The target is a host attachment protein from Lysobacter: MKTWILVADEAHARLFESERLDGELSEVADFVHPEAHHADRGHRDRLPRAHQSVGSARHGIEPRTSTEEKVTREFAAELSEFLNEARVAHRYDHLVLMAAPAFLGSVRSELDPQVARMVTHALDKQITDASVDRIRDELRHLH

The starting binder is an antibody Fv: VH: QVQLKESGPGLVAPSQSLSITCTVSGFSFLLTKIHWVRQPPGKGLEWLGVISFLGDTEYNSALMSRLSINRDNSKSQVFLKLNSLQTDDTAIYYCARKMVRRPHYLKYWGQGTLVTVSA VL: DIQMTQSPASLSASVGETVTITCRASENIGRILAWYQHKQGKSPQLLVYNADTLEEGVPSRFSGSGSGTQFSLKINSLQPEDFGSYYCQHGSTPPWTFGGGTKLEIK

Computed backbone of the complex, before any changes:
């Protein structure tokens, strides 16, 4: 029984494979979404990070433009298409999703119904840059 | 923006092999299929094949014994190789990519590269 | 393999005329058909997908229709930039195939 673990946000997705959730993780893929990383060419004057990390529990600065929203939706759609192709190819039996809250919603809304049925857990975790050990720790709590 | 660019050998002798590189930028190359299409001089478009992110391929039935498609994800590149060249393999070669959410239709095309097979 | 039969092979028309190009599939492909414009020296450009849906940016004088095995592309009020070649393509099961093309020339 193979489980795939997708750890993602609007700019980056990492994909892992495991036979058991408490076992070893093998990295299958590392996706970088160039448009999301370079959406704002003038990024040096981006909003202060301190206000976003301390004062706002709901959100930082939302993407305002329809272009940024479209790019994010396209990334979620491409991930969904990839997961469905992999399902047809019998590459996994179960799927765990770990994504930043808003992006998790986008990915789930784009999933083919048959892929959605294979999702055993969906977690609001912004840990795309986390170590494999941290990701494994999160998986252990799913028991 | 999605961009594709083909780079090929230009002139090749019969019985040799051609190799064409498609370089992709501006979108998540790793999540998409890349198609190959050619057009011989004075003739129509001919679909050659496709490669998925996972490396799965489908080929034009008439060419499958001579054709291979491979990819290098670290360089965002896809390679077309055609062996045992004949003069009727002279064509403009294109790489192309599907529409988002519409996998049956080719929206993004490279500019094409001419390969001439002659002695 | 699915064969795509396109007609006519060539067509002469004047600016302002309306033209129709047809495409027949050798078996039922539902609505999984595209139309492309291909001008010499340029890459193919998607005009219509899903038989009747215009791609973004394509002028409304273009229209597609059909389903099953019979399909048409209609160009109303032909403009100078519309001259070139047109291809239908099925995207059903591999191998994908294109029609033989229609060369649209100015009269």

The site is a helical face running from target R73 to A89, flanked by a strand at D30 to V32 and by E110 and R91. It mixes exposed glutamates with a hydrophobic patch of F31, F75, L79 and F82. Binder residues are marked heavy or light and numbered sequentially along each chain. All structures and binding outcomes here are predictions, with no measured affinity behind them. Each candidate is compared with the parent sequence, the best design so far.

## Heavy S28T

Heavy S28, in CDR-H1, makes no steady target contact. What does the extra methyl of S28T do?

Predicted binding is about unchanged, and the parent sequence stays. The threonine only grazes target H33 and P34, and a salt bridge appearing between heavy D56 and target R91 brings no net benefit.

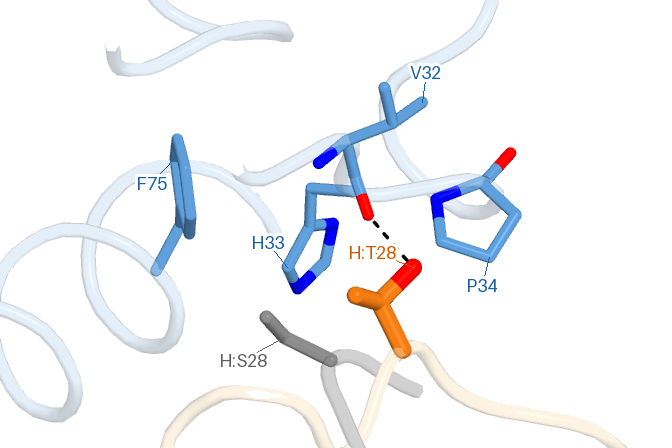
Heavy S28T near target V32, H33, P34 and F75, with the old side chain gray, the new one orange and the target blue. The close-ups each come from a single predicted structure, whose polar contacts are dashed; the discussion ignores those that don't recur across predictions.

## Heavy F53D, R101L and R102G

Heavy F53, in CDR-H2, rests on target A29, F31 and F82. In CDR-H3, heavy R101 lies against target A77, hydrogen-bonds to E81 through backbone and pairs with E110 despite nearby R73, while heavy R102 skims E81. How do F53D, R101L and R102G fare together?

They give a predicted loss, with no reliable pose. Removing positive charge and adding negative charge probably suits this acidic face poorly, though no single substitution can be blamed.

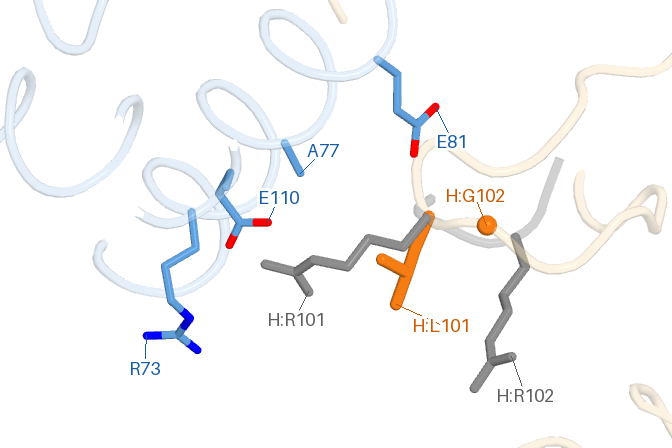
Heavy R101L and R102G, laid onto the parent's pose, with target R73, A77, E81 and E110.

## Heavy L54S

Heavy L54, in CDR-H2, nestles against target F82, A86 and R91. Can the small, polar side chain of L54S serve here?

A loss is predicted, and the binder's placement becomes uncertain. Serine likely cannot cover the nonpolar surface that leucine does.

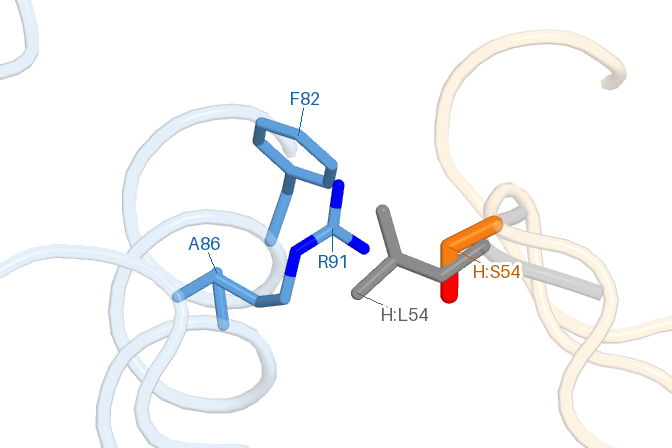
Heavy L54S, laid onto the parent's pose, with target F82, A86 and R91.

## Heavy S52G

Heavy S52, in CDR-H2, just brushes target E85. What happens when S52G removes its side chain?

The result is a large predicted gain, and this becomes the parent sequence. Glycine makes no steady contact, but heavy F53 now reaches target E81, while heavy L54 leaves target R91. Extra room or backbone freedom may let the loop settle better.

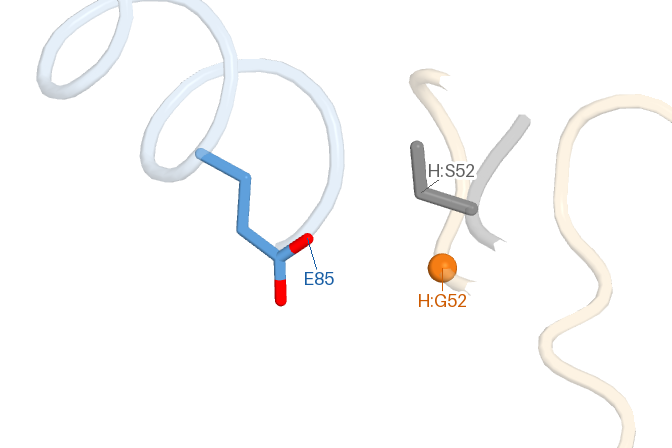
Heavy S52G beside target E85.

## Heavy L54I, R97Y and R101Q

Heavy L54 covers target F82 and A86. Heavy R97, in CDR-H3, pairs with target E78, and heavy R101 touches target A77 and pairs with E110. What follows from L54I, R97Y and R101Q?

The predicted loss is large, and no dependable pose emerges. Giving up the arginines' salt bridges is a plausible cause, but the substitutions are not separated.

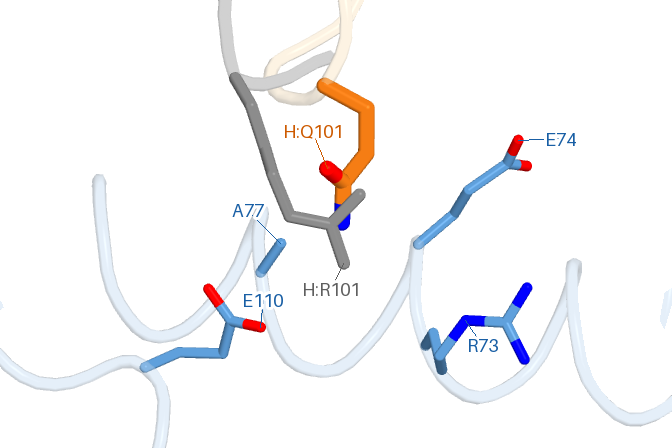
Heavy R101Q with target R73, E74, A77 and E110.

## Heavy L30K, T32H and F53A

In CDR-H1, heavy L30 leans on target F31, and heavy T32 has no steady partner. Heavy F53 lies over target E81, F82 and E85. How does the interface take L30K, T32H and F53A?

This candidate earns a predicted gain and becomes the parent sequence. Heavy K30 still touches target F31, adding a salt bridge to D30 and a hydrogen bond to its backbone. Heavy H32 packs and hydrogen-bonds against target E78, which loses heavy F27 and R97. Heavy A53 keeps target F82 and gains a backbone hydrogen bond to E85, while heavy K33 loses its salt bridge there. The new polar pairings probably outweigh those lost, with credit shared across the set.

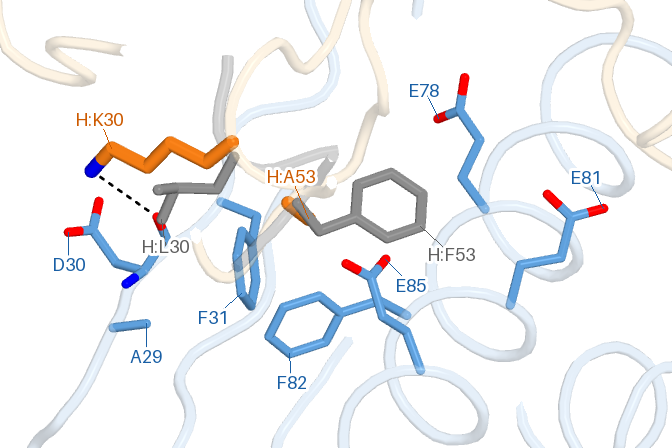
Heavy L30K and F53A with target D30, F31, E81, F82 and E85.

## Heavy S28A, K33E and A53N

Heavy S28 now hydrogen-bonds to the backbone of target V32. Heavy K33, in CDR-H1, grazes target E85, and heavy A53 meets target F82 and E85. Where do S28A, K33E and A53N lead?

They lead to a large predicted loss, without a trustworthy pose. The missing hydroxyl, a negative charge near target E85 and crowding at F82 could each contribute.

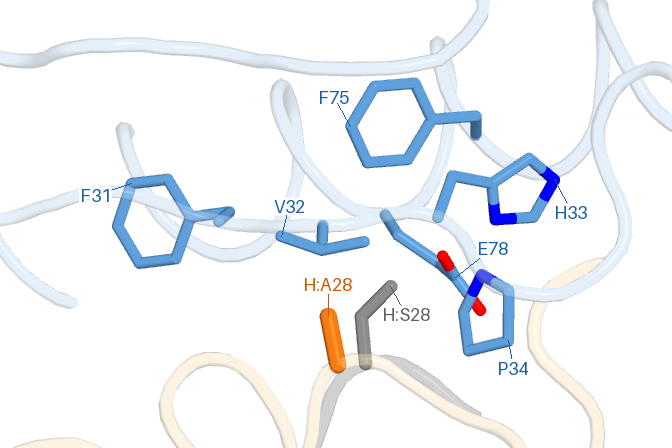
Heavy S28A, laid onto the parent's pose, with target F31, V32, H33 and P34.

## Heavy L31N

Heavy L31, in CDR-H1, sits among target F31, F75, E78, L79 and F82. What does the similarly sized amide of L31N do?

Predicted binding suffers a large loss, and the pose is left unresolved. Burying a polar group in this mostly hydrophobic pocket is likely costly.

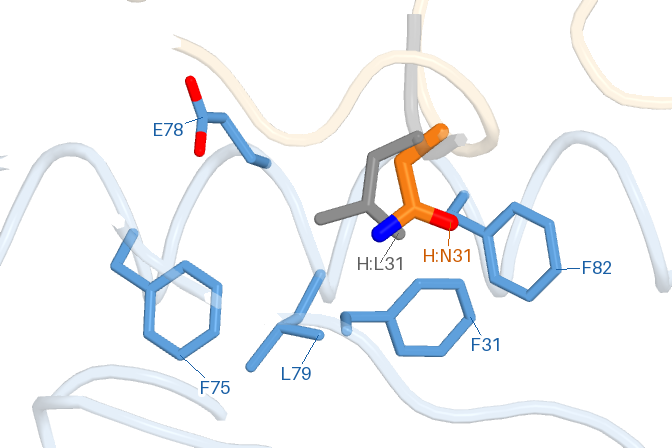
Heavy L31N, laid onto the parent's pose, with target F31, F75, E78, L79 and F82.

## Heavy A53V

Heavy A53 touches target F82 and makes a backbone hydrogen bond to E85. How does the branched side chain of A53V compare?

It brings a predicted loss. Valine contacts both residues, but the hydrogen bond disappears. Heavy K33 regains its salt bridge to target E85, yet heavy L54 leaves that glutamate and acidic heavy D56 approaches it. The added bulk seems to shift the loop.

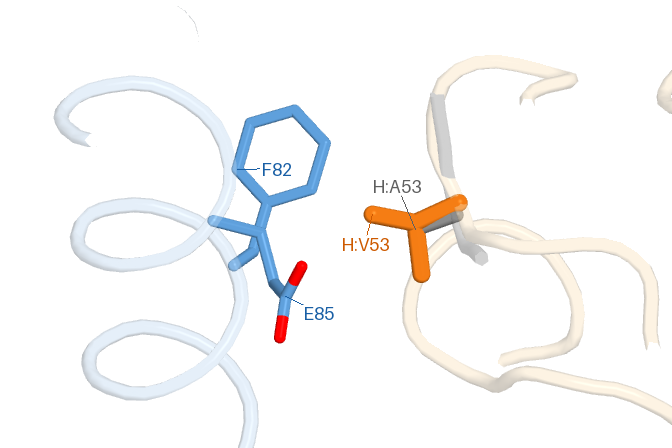
Heavy A53V with target F82 and E85.

## Heavy V100W

Heavy V100, in CDR-H3, fits against target E74, A77 and E78. What comes of the large ring of V100W?

A large loss is predicted. Tryptophan lies on target R73 and E74, and heavy R101 loses its hold on target A77 and E81. The ring is probably too big for valine's niche.

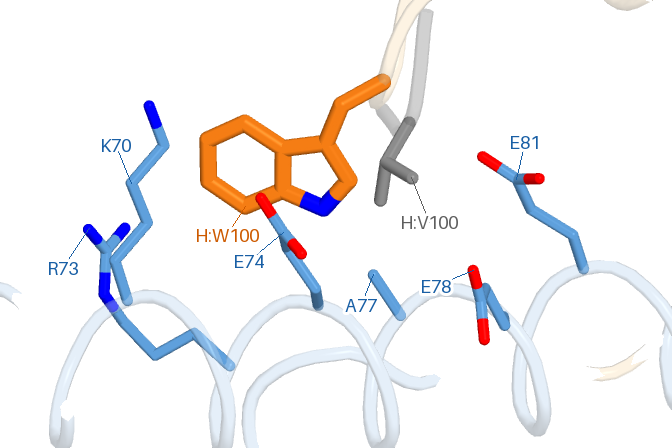
Heavy V100W with target R73, E74, A77, E78 and E81.

## Heavy K33Y

Heavy K33 only skims target E85. What changes with K33Y?

This is a large predicted loss, although tyrosine packs against E85. The contacts do not explain it; lysine's positive charge may matter near this glutamate even without a steady salt bridge.

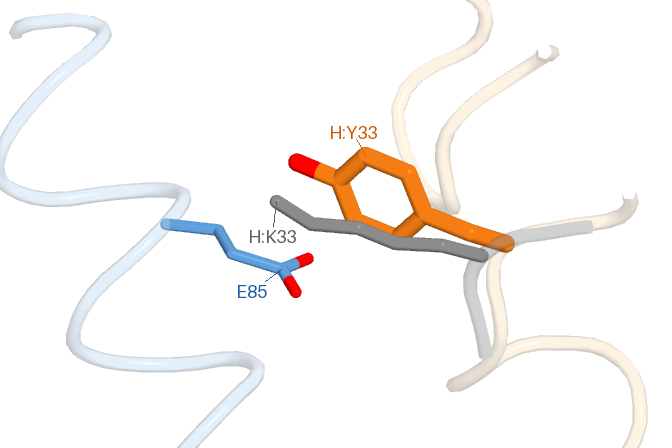
Heavy K33Y beside target E85.

## Heavy H32N

Heavy H32 both packs against and hydrogen-bonds to target E78. Can H32N do the same job?

The candidate shows a large predicted loss. Asparagine keeps the hydrogen bond but not the packing. Heavy R97 pairs with target E78 again, while heavy V100 loses E78 and heavy R101 loses target A77. Histidine's ring apparently helps seat this region.

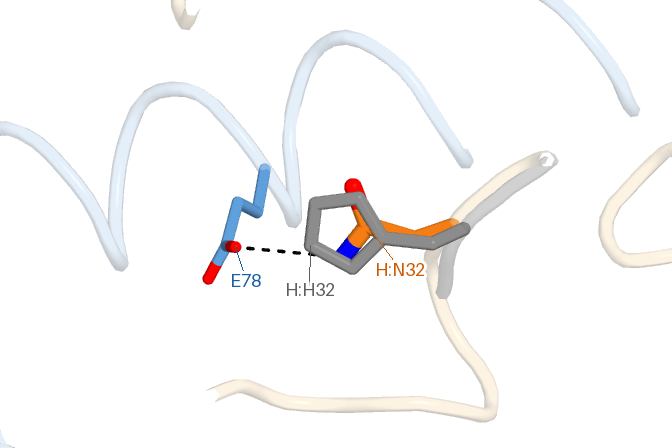
Heavy H32N beside target E78.

## Heavy S28G

Heavy S28 hydrogen-bonds to the backbone of target V32. What is the effect of S28G?

The predicted loss is large. Glycine makes no steady contact, and although heavy F27 gains packing, the salt bridge from heavy K30 to target D30 and the hydrogen bond from heavy A53 to target E85 both vanish. The hydroxyl likely helps anchor CDR-H1.

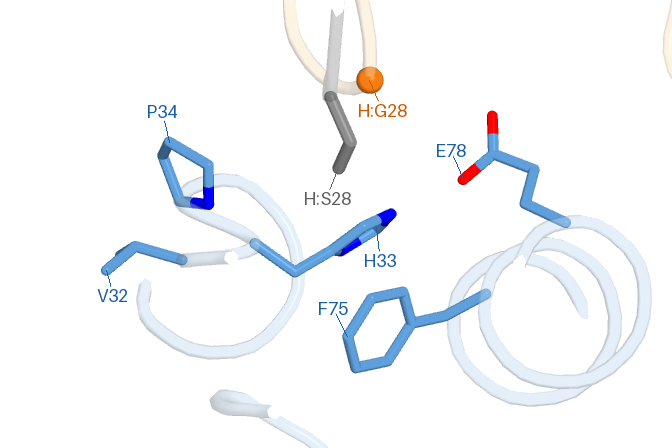
Heavy S28G with target V32, H33, P34, F75 and E78.

## Heavy H104G

Heavy H104, in CDR-H3, has no steady contact with the target. Does H104G matter?

Predicted binding holds roughly level, so the parent sequence stays. Glycine is also out of contact, and heavy V100 slips off target E74 at no evident cost.

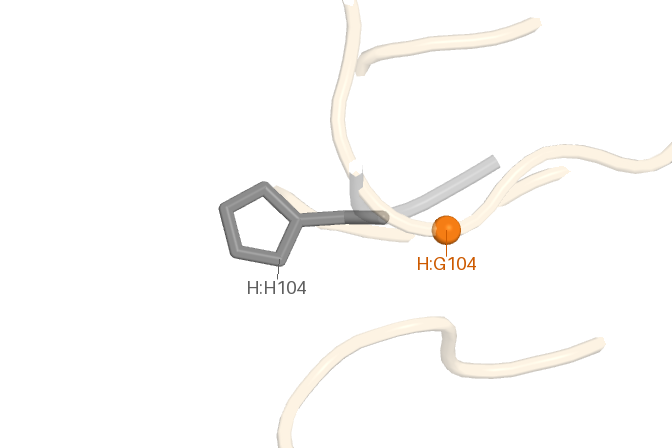
Heavy H104G, with no target residue close enough to draw.

## Heavy S28T and T57P

Heavy S28 bonds to the backbone of target V32, while heavy T57, in CDR-H2, has no steady partner. What do S28T and T57P do together?

They produce a predicted gain and are carried forward. Threonine keeps the hydrogen bond and adds packing on target F31. Proline stays out of contact but may stiffen its loop. S28T alone was neutral in the starting design, so the gain could come from proline, the changed surroundings or both.

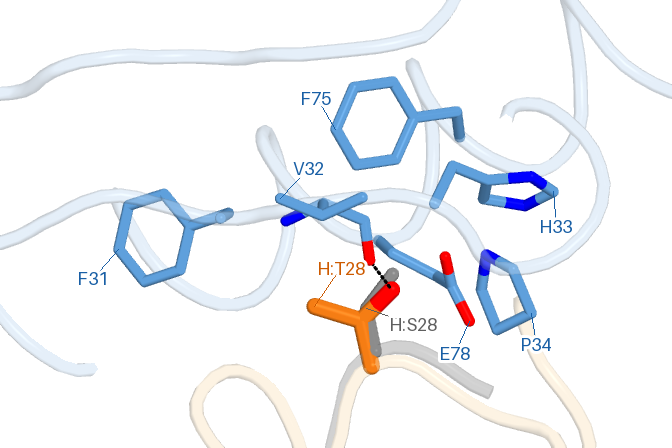
Heavy S28T with target F31, V32, H33, P34, F75 and E78.

## Heavy F27Y and L54I

Heavy F27, in CDR-H1, grazes target P34. Heavy L54 covers target F82, E85, A86 and R91, with a backbone hydrogen bond to E85. How do the conservative substitutions F27Y and L54I fare?

Together they bring a predicted loss. Tyrosine packs against target P34, and isoleucine keeps leucine's contacts. However, heavy T28 trades target F31 and V32 for F75 and E78, and heavy R101 loses a hydrogen bond to the backbone of target R73. These shifts may be the cost, though neither substitution is isolated.

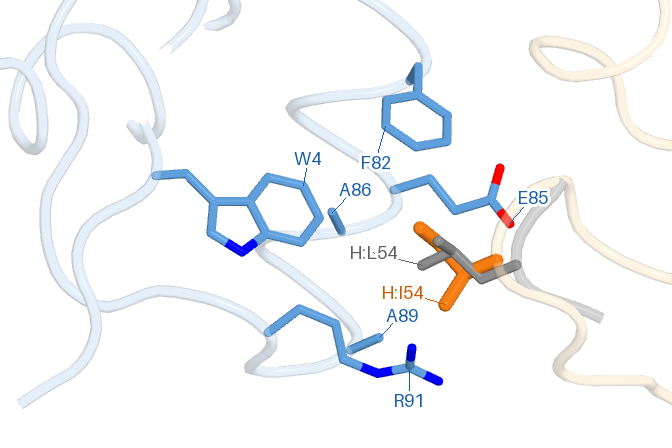
Heavy L54I with target F82, E85, A86, A89 and R91.

## What this target wants

The best design carries heavy S28T, L30K, T32H, S52G, F53A and T57P, with the light chain unchanged. It has a confidently modelled interface and a large predicted gain over the start.

Its sequence is: VH: QVQLKESGPGLVAPSQSLSITCTVSGFTFKLHKIHWVRQPPGKGLEWLGVIGALGDPEYNSALMSRLSINRDNSKSQVFLKLNSLQTDDTAIYYCARKMVRRPHYLKYWGQGTLVTVSA VL: DIQMTQSPASLSASVGETVTITCRASENIGRILAWYQHKQGKSPQLLVYNADTLEEGVPSRFSGSGSGTQFSLKINSLQPEDFGSYYCQHGSTPPWTFGGGTKLEIK

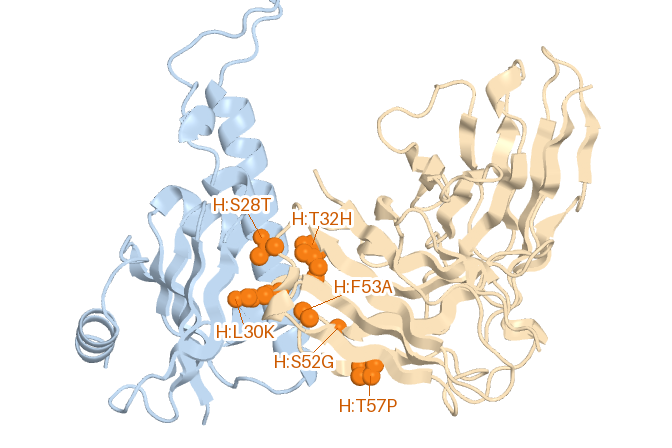
The final complex, with the target pale blue, the binder pale orange and the substituted side chains as orange spheres.

The predictions favor an interface carried by the heavy chain, with leucines at heavy 31 and 54 covering the hydrophobic surface around target F82. They favor a hydroxyl at heavy 28 for the backbone of target V32, histidine at heavy 32 against target E78, and compact residues at heavy 52, 53 and 100. In the best design, positive side chains meet the target's acids: heavy K30 with D30, heavy K33 near E85, heavy K98 with E81 and heavy R101 with E110.

The predictions disfavor polar replacements for those leucines, added bulk at heavy 53 or 100, glycine at heavy 28, asparagine at heavy 32 and tyrosine at heavy 33. Candidates that strip positive charge from CDR-H3 also lose predicted binding, though always alongside other changes.